# Reading a helical binder, one substitution at a time

The target is a PadR family transcriptional regulator from Archaea.

Target sequence: MAIPLWPFGWKMHGRRGLRMWTLSLIARGPKNGAEIVDAIEEMTQGWWRPSPGSIYPLLADLQREGLLQKRDDGRYELDPKVREEFEWLPGVGRSRPRGIPEMLSDMDGFVSYFEDLRSSDASKLQPHHESIEKLGRRLLALAEGGESA

Starting binder sequence, the first reference: PDFAEMYRKLTKKAEELAEELYRALRKAGISEEMAARIAKAAHNIMVLTIEGMLQMMALEDMKRRNQ

The two are predicted to dock like this:
Amino acid sequence: MAIPLWPFGWKMHGRRGLRMWTLSLIARGPKNGAEIVDAIEEMTQGWWRPSPGSIYPLLADLQREGLLQKRDDGRYELDPKVREEFEWLPGVGRSRPRGIPEMLSDMDGFVSYFEDLRSSDASKLQPHHESIEKLGRRLLALAEGGESA
Amino acid sequence: PDFAEMYRKLTKKAEELAEELYRALRKAGISEEMAARIAKAAHNIMVLTIEGMLQMMALEDMKRRNQ
């Protein structure tokens, strides 16, 4: 699906458009490929969902170019030197202790990565099913405890 | 180049254009819900594109400074 040309004369289809959107999304915070696909689908109100075949090669290219680095949790983030060049964007230059909202956002991303892994290579996730179950129960307990006041 | 100023100016214009799109859709008889969804999608796309374009310009400027 091609996005209509923007009044500024920009073309929004092809690899260049997806590249610009991917950089913008990752500048807002670390993301894995599944999170990028989901964010684009949500932002376009369901009209466009990029394929994994488009996103993952693009992420690899951006990493090879030195623009991104891959974290141990499977999310990509801006290379530190590149991050410094983008401090003019809201949220990019922030280096501060994590608060509860940021921690919850990180947890949501971990779950998204596990969901992607379940779809692509479930064998990597199977040995950890008990740990995932225990963590889920603990999270539910925290949410229920907050309601008892 | 003052990328922060460019960002502010371009995103302000994007906001204005999204509002104009919303109003045009409503005048054409599109429901409030659908007009809002279309305008929101357009605004999101505009902002992502502005950010990506300025990032690419900033990277090109950085590469020139390091040569």

Everything below, the structures and the verdicts on binding alike, was computed from modelled complexes; nothing was measured in a laboratory.

## 1. Glutamate 51 to aspartate

The glutamate 51 to aspartate candidate was a drop: it was predicted to bind the target worse than the reference, which stayed as it was. Binder residue 51 sits on helix 2, where Glu51 hydrogen-bonded to the target's Ser24, paired with the charge of its Arg28 and touched its Leu89. Asp51 kept all three partners, but the neighboring binder residue Gln55 lost its hydrogen bonds to the target backbone at Leu23 and Ser24. Aspartate carries the same charge on a shorter side chain, so the lost reach may have unsettled this patch.

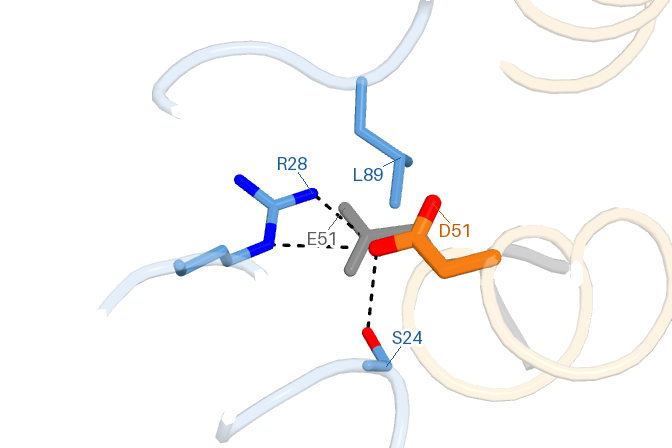
Glutamate 51 to aspartate, with the old side chain in gray, the new one in orange and the target's Ser24, Arg28 and Leu89 in blue. In every panel, a dashed line is a polar contact in that particular model; the description keeps to bonds found in a majority of the models.

## 2. Methionine 62 to leucine

I'd call methionine 62 to leucine neutral for predicted binding to the target, and the reference was kept. Met62 lies toward the end of the binder's helix 2, where it rested against the target's Glu85. Leu62 did the same. The two side chains are both nonpolar and similar in size, which probably explains why the model saw little to choose between them.

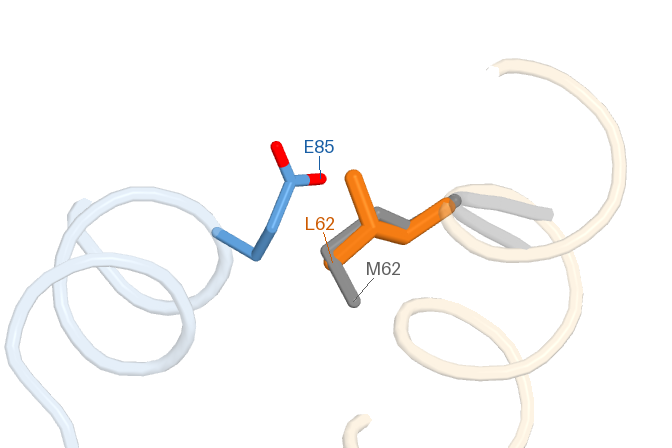
Methionine 62 to leucine on the binder, beside the target's Glu85.

## 3. Methionine 56 to glutamate

For methionine 56 to glutamate, the predicted affinity came out at parity, so the reference did not change. On helix 2, the binder's Met56 had leaned on the target's Met20. Glu56 kept that contact and added a salt bridge with the target's Arg16, a natural match of opposite charges. Meanwhile, the binder's Gln55 lost its hydrogen bond to the backbone of the target's Leu23. The gain and the loss may have roughly offset each other.

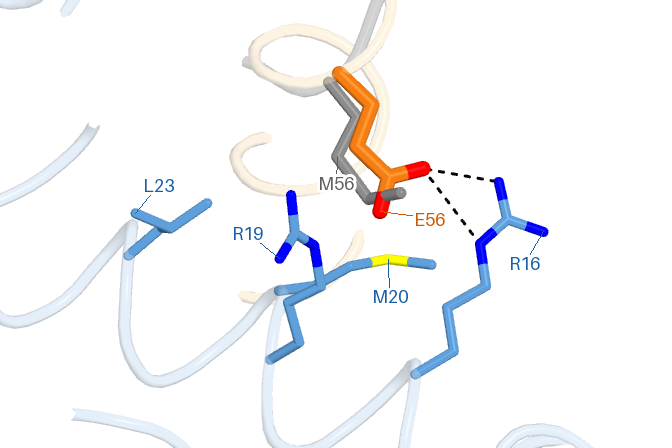
Methionine 56 to glutamate on the binder, with the target's Arg16, Arg19, Met20 and Leu23.

## 4. Glutamine 55 to methionine

The glutamine 55 to methionine candidate was predicted to bind the target more tightly than the reference, and it became the new reference. Gln55, on the binder's helix 2, had hydrogen-bonded to the target backbone at Leu23 and Ser24 while touching Leu23, Phe86, Trp88 and Leu89. Met55 gave up the hydrogen bonds, held on to those four side-chain neighbors and added the target's Ala27. Since these neighbors are all nonpolar, a nonpolar side chain was likely the better match, even at the cost of polar contacts.

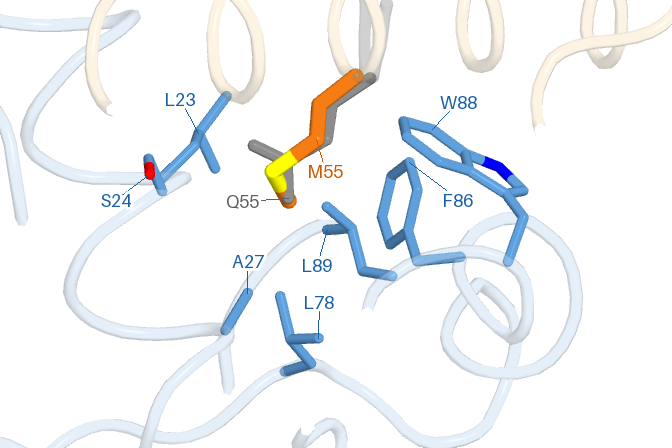
Glutamine 55 to methionine on the binder, among the target's Leu23, Ser24, Ala27, Leu78, Phe86, Trp88 and Leu89.

## 5. Glycine 52 to proline

Relative to the reference, glycine 52 to proline made the predicted interaction with the target far weaker, and it was not carried forward. Gly52 sits in the middle of the binder's helix 2 and made only marginal contact with the target's Met20 and Ser24, so little was at stake in direct contacts. With Pro52, the model could no longer place the binder reliably. Proline is a poor fit for the interior of a helix, and a disturbed helix 2 is the likeliest reason.

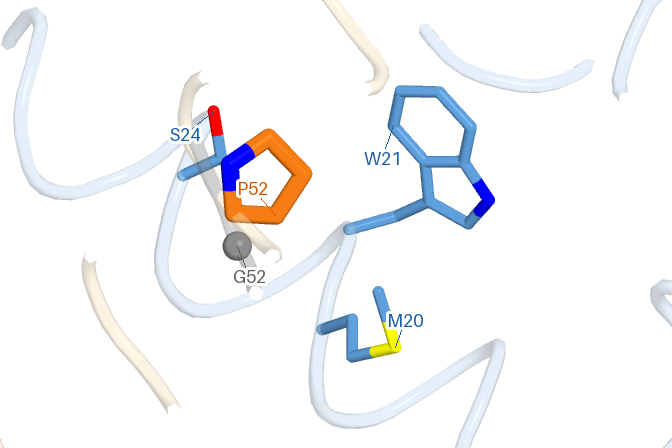
Glycine 52 to proline on the binder, near the target's Met20, Trp21 and Ser24.

## 6. Glutamate 51 to aspartate, methionine 53 to glutamine, leucine 54 to arginine

This triple candidate was a drop, and a large one: it was predicted to bind the target far worse, leaving the reference in place. All three substitutions fall on the binder's helix 2. In the reference, Glu51 engaged the target's Ser24, Arg28 and Leu89, Met53 touched its Trp10, and Leu54 touched its Trp88. Afterward, no trustworthy placement emerged, so there are no new contacts to compare. Two nonpolar side chains had become polar or charged beside tryptophans, a plausible source of trouble, but the three effects cannot be separated.

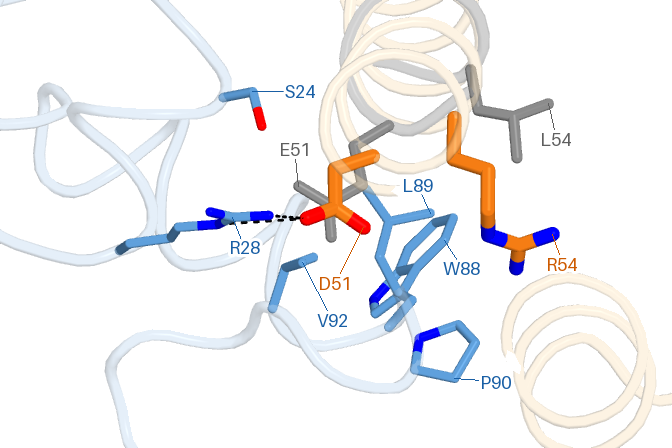
Glutamate 51 to aspartate and leucine 54 to arginine on the binder, with the target's Ser24, Arg28, Trp88, Leu89, Pro90 and Val92.

## 7. Isoleucine 45 to asparagine

I'd call isoleucine 45 to asparagine a loser for predicted binding to the target, and the reference stood. Ile45, on the binder's helix 2, had nestled against the target's Trp21 and Thr44. Asn45 still touched Trp21 and picked up Pro7, but let go of Thr44. A polar amide facing a tryptophan and a proline probably gives less back than a greasy side chain would.

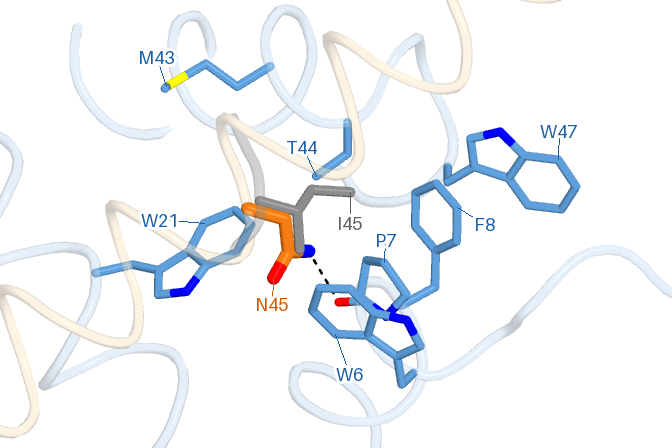
Isoleucine 45 to asparagine on the binder, surrounded by the target's Trp6, Pro7, Phe8, Trp21, Met43, Thr44 and Trp47.

## 8. Tyrosine 7 to methionine

With tyrosine 7 changed to methionine, predicted affinity was at parity, and the reference was retained. Tyr7 belongs to the binder's helix 1 and had touched the target's Trp88, Leu89 and Pro90. Met7 kept the first two and lost Pro90, while the binder's Thr49 gained a contact with the target's Met12. Methionine is also large and nonpolar, so it could plausibly cover most of the same surface without the aromatic ring.

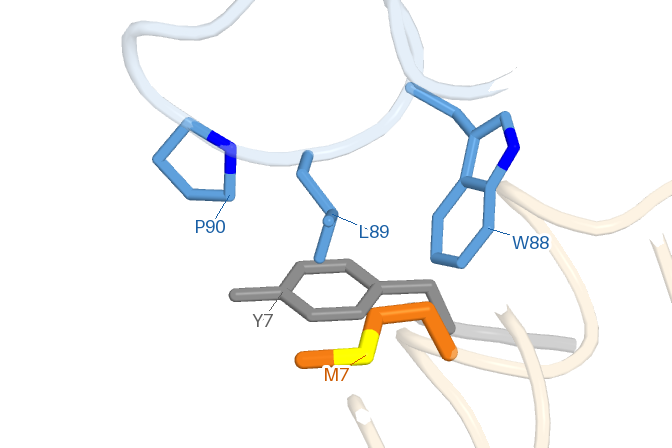
Tyrosine 7 to methionine on the binder, against the target's Trp88, Leu89 and Pro90.

## 9. Arginine 65 to leucine

The arginine 65 to leucine candidate was predicted to bind the target less tightly than the reference, which remained unchanged. Arg65, near the end of the binder's helix 2, had formed a salt bridge with the target's Glu85. Leu65 found no lasting partner. Nearby, the binder's Ala58 lost contact with the target's Phe86 and Leu59 lost Val82, though Ile45 gained Met43. Losing a positive charge opposite a glutamate is the simplest explanation.

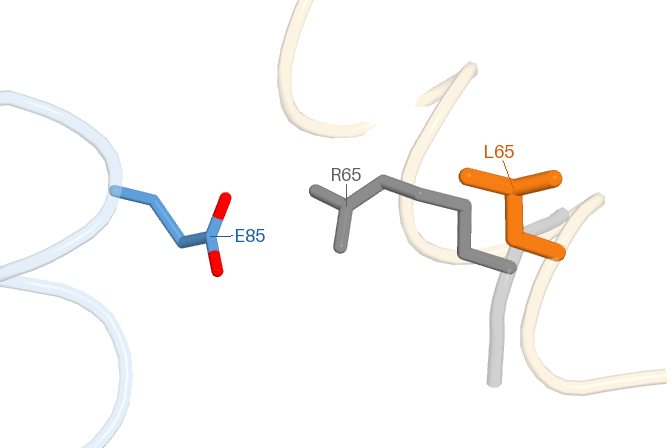
Arginine 65 to leucine on the binder, opposite the target's Glu85.

## 10. Leucine 54 to phenylalanine

Relative to the reference, leucine 54 to phenylalanine made the predicted interaction with the target far weaker, so it was set aside. Leu54, on the binder's helix 2, touched the target's Trp88, and Phe54 did too. Around it, Met55 gained the target's Ser24 and Leu78, while Glu51 lost Leu89. These contacts do not account for so large a fall. The bulkier ring may have been hard to accommodate, but that is only a guess.

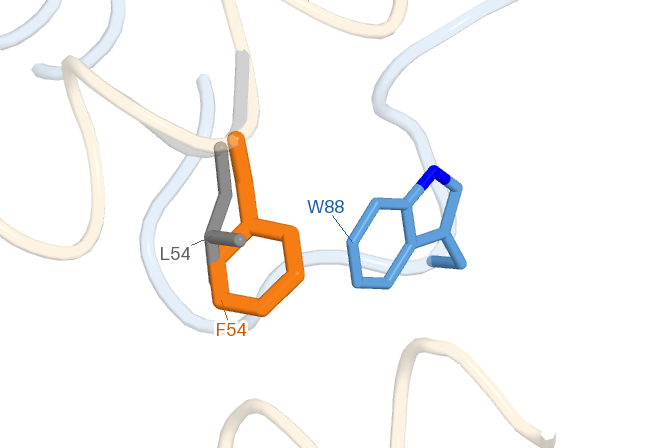
Leucine 54 to phenylalanine beside the target's Trp88, with the old binder laid onto the new pose.

## 11. Tyrosine 7 to isoleucine, asparagine 44 to isoleucine, methionine 46 to leucine

This triple candidate brought no predicted gain and no loss in binding, and the reference carried on. On the binder's helix 1, Ile7 kept the target's Trp88 but lost Leu89 and Pro90. On helix 2, Ile44 had only a marginal hold on Met43, which Asn44 had touched more firmly, and Leu46 lost Met46's contact with Trp6. Elsewhere, the binder's Ile45 gained Met43, and Leu48 swapped Trp21 for Arg28, while Leu59 lost Val82. More contacts went than came, so the contacts do not explain the level result, nor can the three effects be told apart.

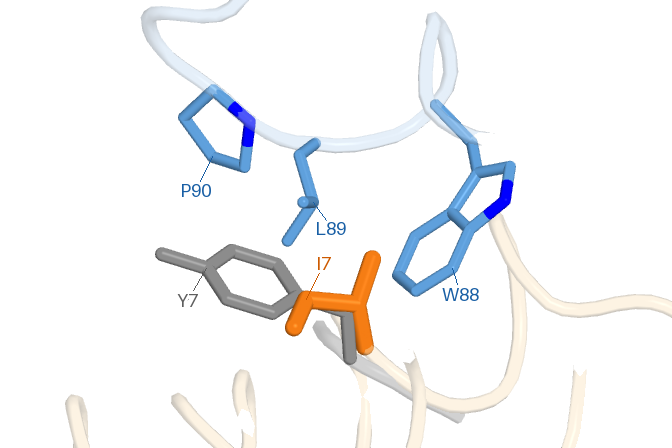
Tyrosine 7 to isoleucine on the binder, with the target's Trp88, Leu89 and Pro90.

## 12. Lysine 13 to glutamate, leucine 17 to tryptophan, methionine 53 to tryptophan

I'd call this trio a winner for predicted binding to the target, and it became the new reference. On the binder's helix 1, neither Lys13 nor Glu13 held a steady target contact. Leu17 had touched only the target's Trp6, whereas Trp17 reached Pro4, Leu5, Trp6 and Pro7. On helix 2, Met53 had met Trp10, while Trp53 met Phe8, Lys11 and Met20. The binder's Thr49 also gained Met12. Large aromatic side chains probably suit this mostly nonpolar surface, but the gain belongs to the set, not to any one member.

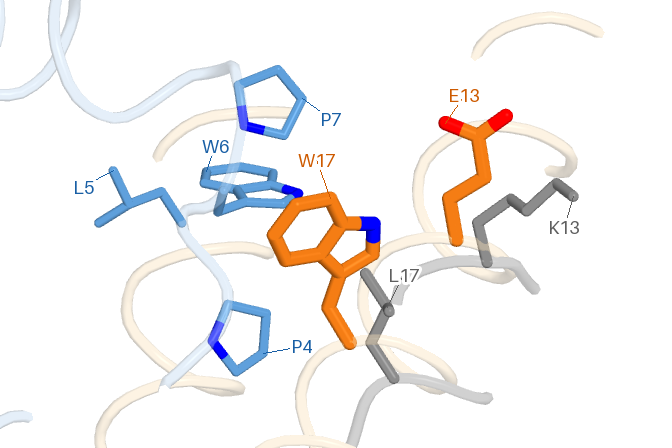
Leucine 17 to tryptophan and lysine 13 to glutamate on the binder, near the target's Pro4, Leu5, Trp6 and Pro7.

## 13. Leucine 54 to methionine

For leucine 54 to methionine, predicted affinity was at parity, and the reference stayed put. Met54 kept Leu54's contact with the target's Trp88, and the binder's Arg37 gained one with Trp47. Methionine is nonpolar and close to leucine in size, so it likely fills this spot on helix 2 much as leucine does.

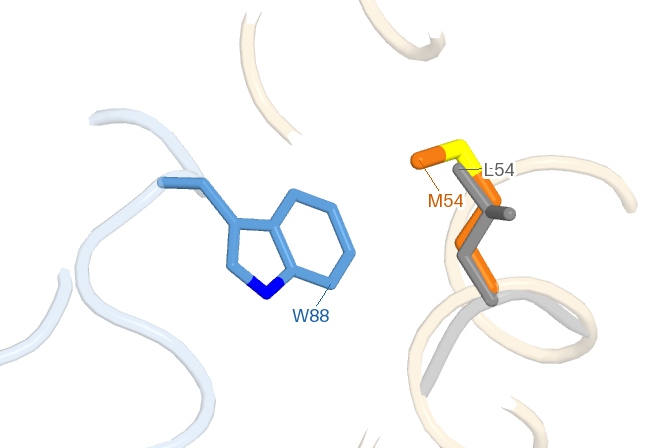
Leucine 54 to methionine on the binder, facing the target's Trp88.

## 14. Leucine 21 to glycine

The leucine 21 to glycine candidate was predicted to bind the target as well as the reference, which was not replaced. Leu21, on the binder's helix 1, had touched the target's Ile3. Gly21, with no side chain to offer, lost that contact. The modelled interface apparently leaned little on it, although glycine can loosen a helix, a separate concern from binding.

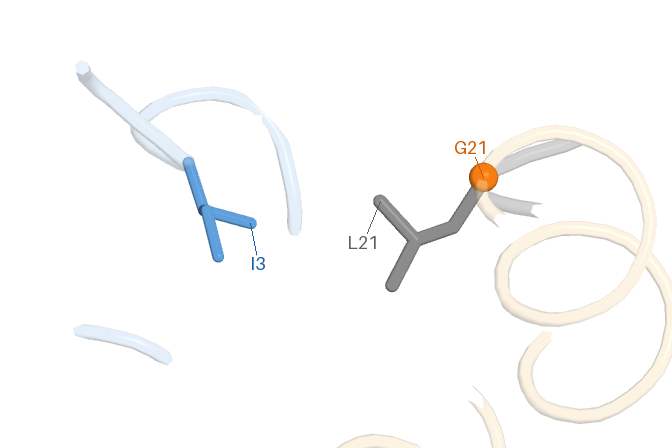
Leucine 21 to glycine on the binder, near the target's Ile3.

## 15. Leucine 59 to tyrosine

Relative to the reference, leucine 59 to tyrosine made the predicted interaction with the target stronger, and it was adopted as the new reference. Leu59, on the binder's helix 2, had touched the target's Leu67, Val82 and Phe86. Tyr59 gave up Phe86, kept the other two and hydrogen-bonded to the backbone of Glu65. Other binder residues gained as well: Trp17 hydrogen-bonded to the backbone of Pro4, Leu48 met Ser24 and Met56 met Leu23. Tyrosine's mix of ring and hydroxyl probably suits a site offering both nonpolar and polar partners.

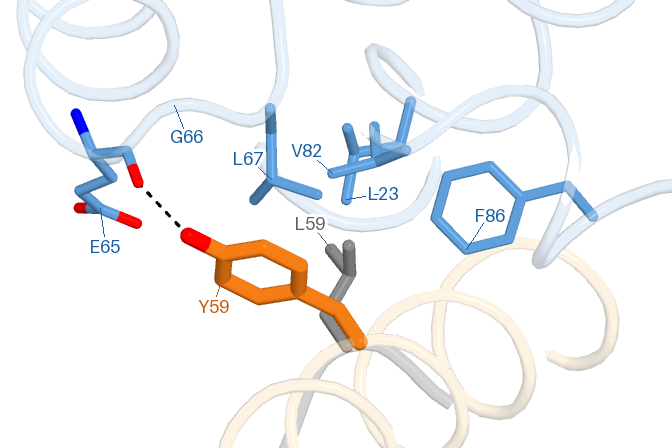
Leucine 59 to tyrosine on the binder, with the target's Leu23, Glu65, Gly66, Leu67, Val82 and Phe86.

## 16. Isoleucine 45 to leucine

The isoleucine 45 to leucine candidate showed no predicted gain and no loss in binding, so the reference held. Ile45 had touched the target's Met12, Trp21 and Thr44; Leu45 kept the latter two and lost Met12. Both side chains are nonpolar and equal in size, which fits the even result, whereas the polar asparagine tried here earlier was predicted to weaken binding.

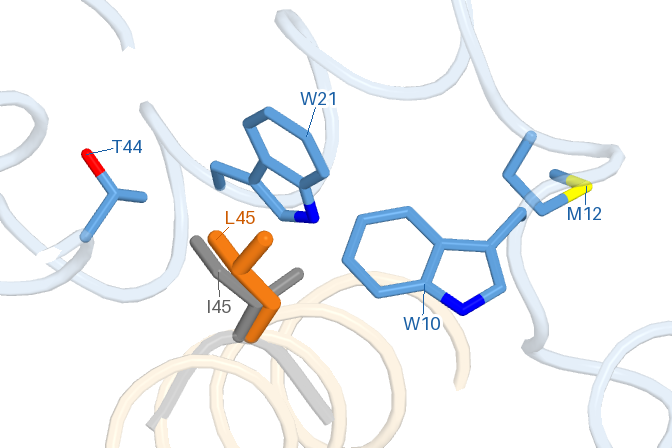
Isoleucine 45 to leucine on the binder, with the target's Trp10, Met12, Trp21 and Thr44.

## What this target wants from a binder

The best design overall was the leucine 59 to tyrosine candidate, which also carried Glu13, Trp17, Trp53 and Met55. It was predicted to bind far better than the starting design.

Final binder sequence: PDFAEMYRKLTKEAEEWAEELYRALRKAGISEEMAARIAKAAHNIMVLTIEGWLMMMAYEDMKRRNQ

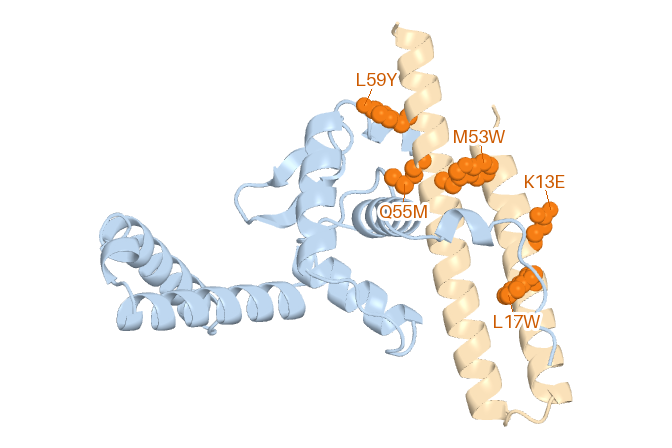
The whole final complex, with the target in pale blue, the binder in pale orange and the side chains that differ from the start as orange spheres.

The predictions favor a mostly nonpolar helix 2 with a few well-placed polar groups. Position 55 wants a nonpolar side chain such as methionine against the target's Leu23, Ala27, Phe86, Trp88 and Leu89. Position 45 accepts isoleucine or leucine beside Trp21, but not asparagine. Position 54 accepts leucine or methionine against Trp88, while phenylalanine was heavily penalized. At position 59, tyrosine did better than leucine, combining nonpolar contacts with a hydrogen bond to the target backbone.

Charge matters at two places. Arginine 65 is worth keeping opposite the target's Glu85, and glutamate 51 is worth keeping near Ser24 and Arg28, since the shorter aspartate did worse on its own. Tryptophans at 17 and 53 look promising against the target's nonpolar surface, though they were only tested together, along with glutamate 13.

Other positions seem forgiving: 7, 21, 56 and 62 each took a single substitution without a clear change. Changes at 44 and 46 were tolerated too, but only as part of a set. Above all, the predictions favor keeping proline out of the middle of helix 2.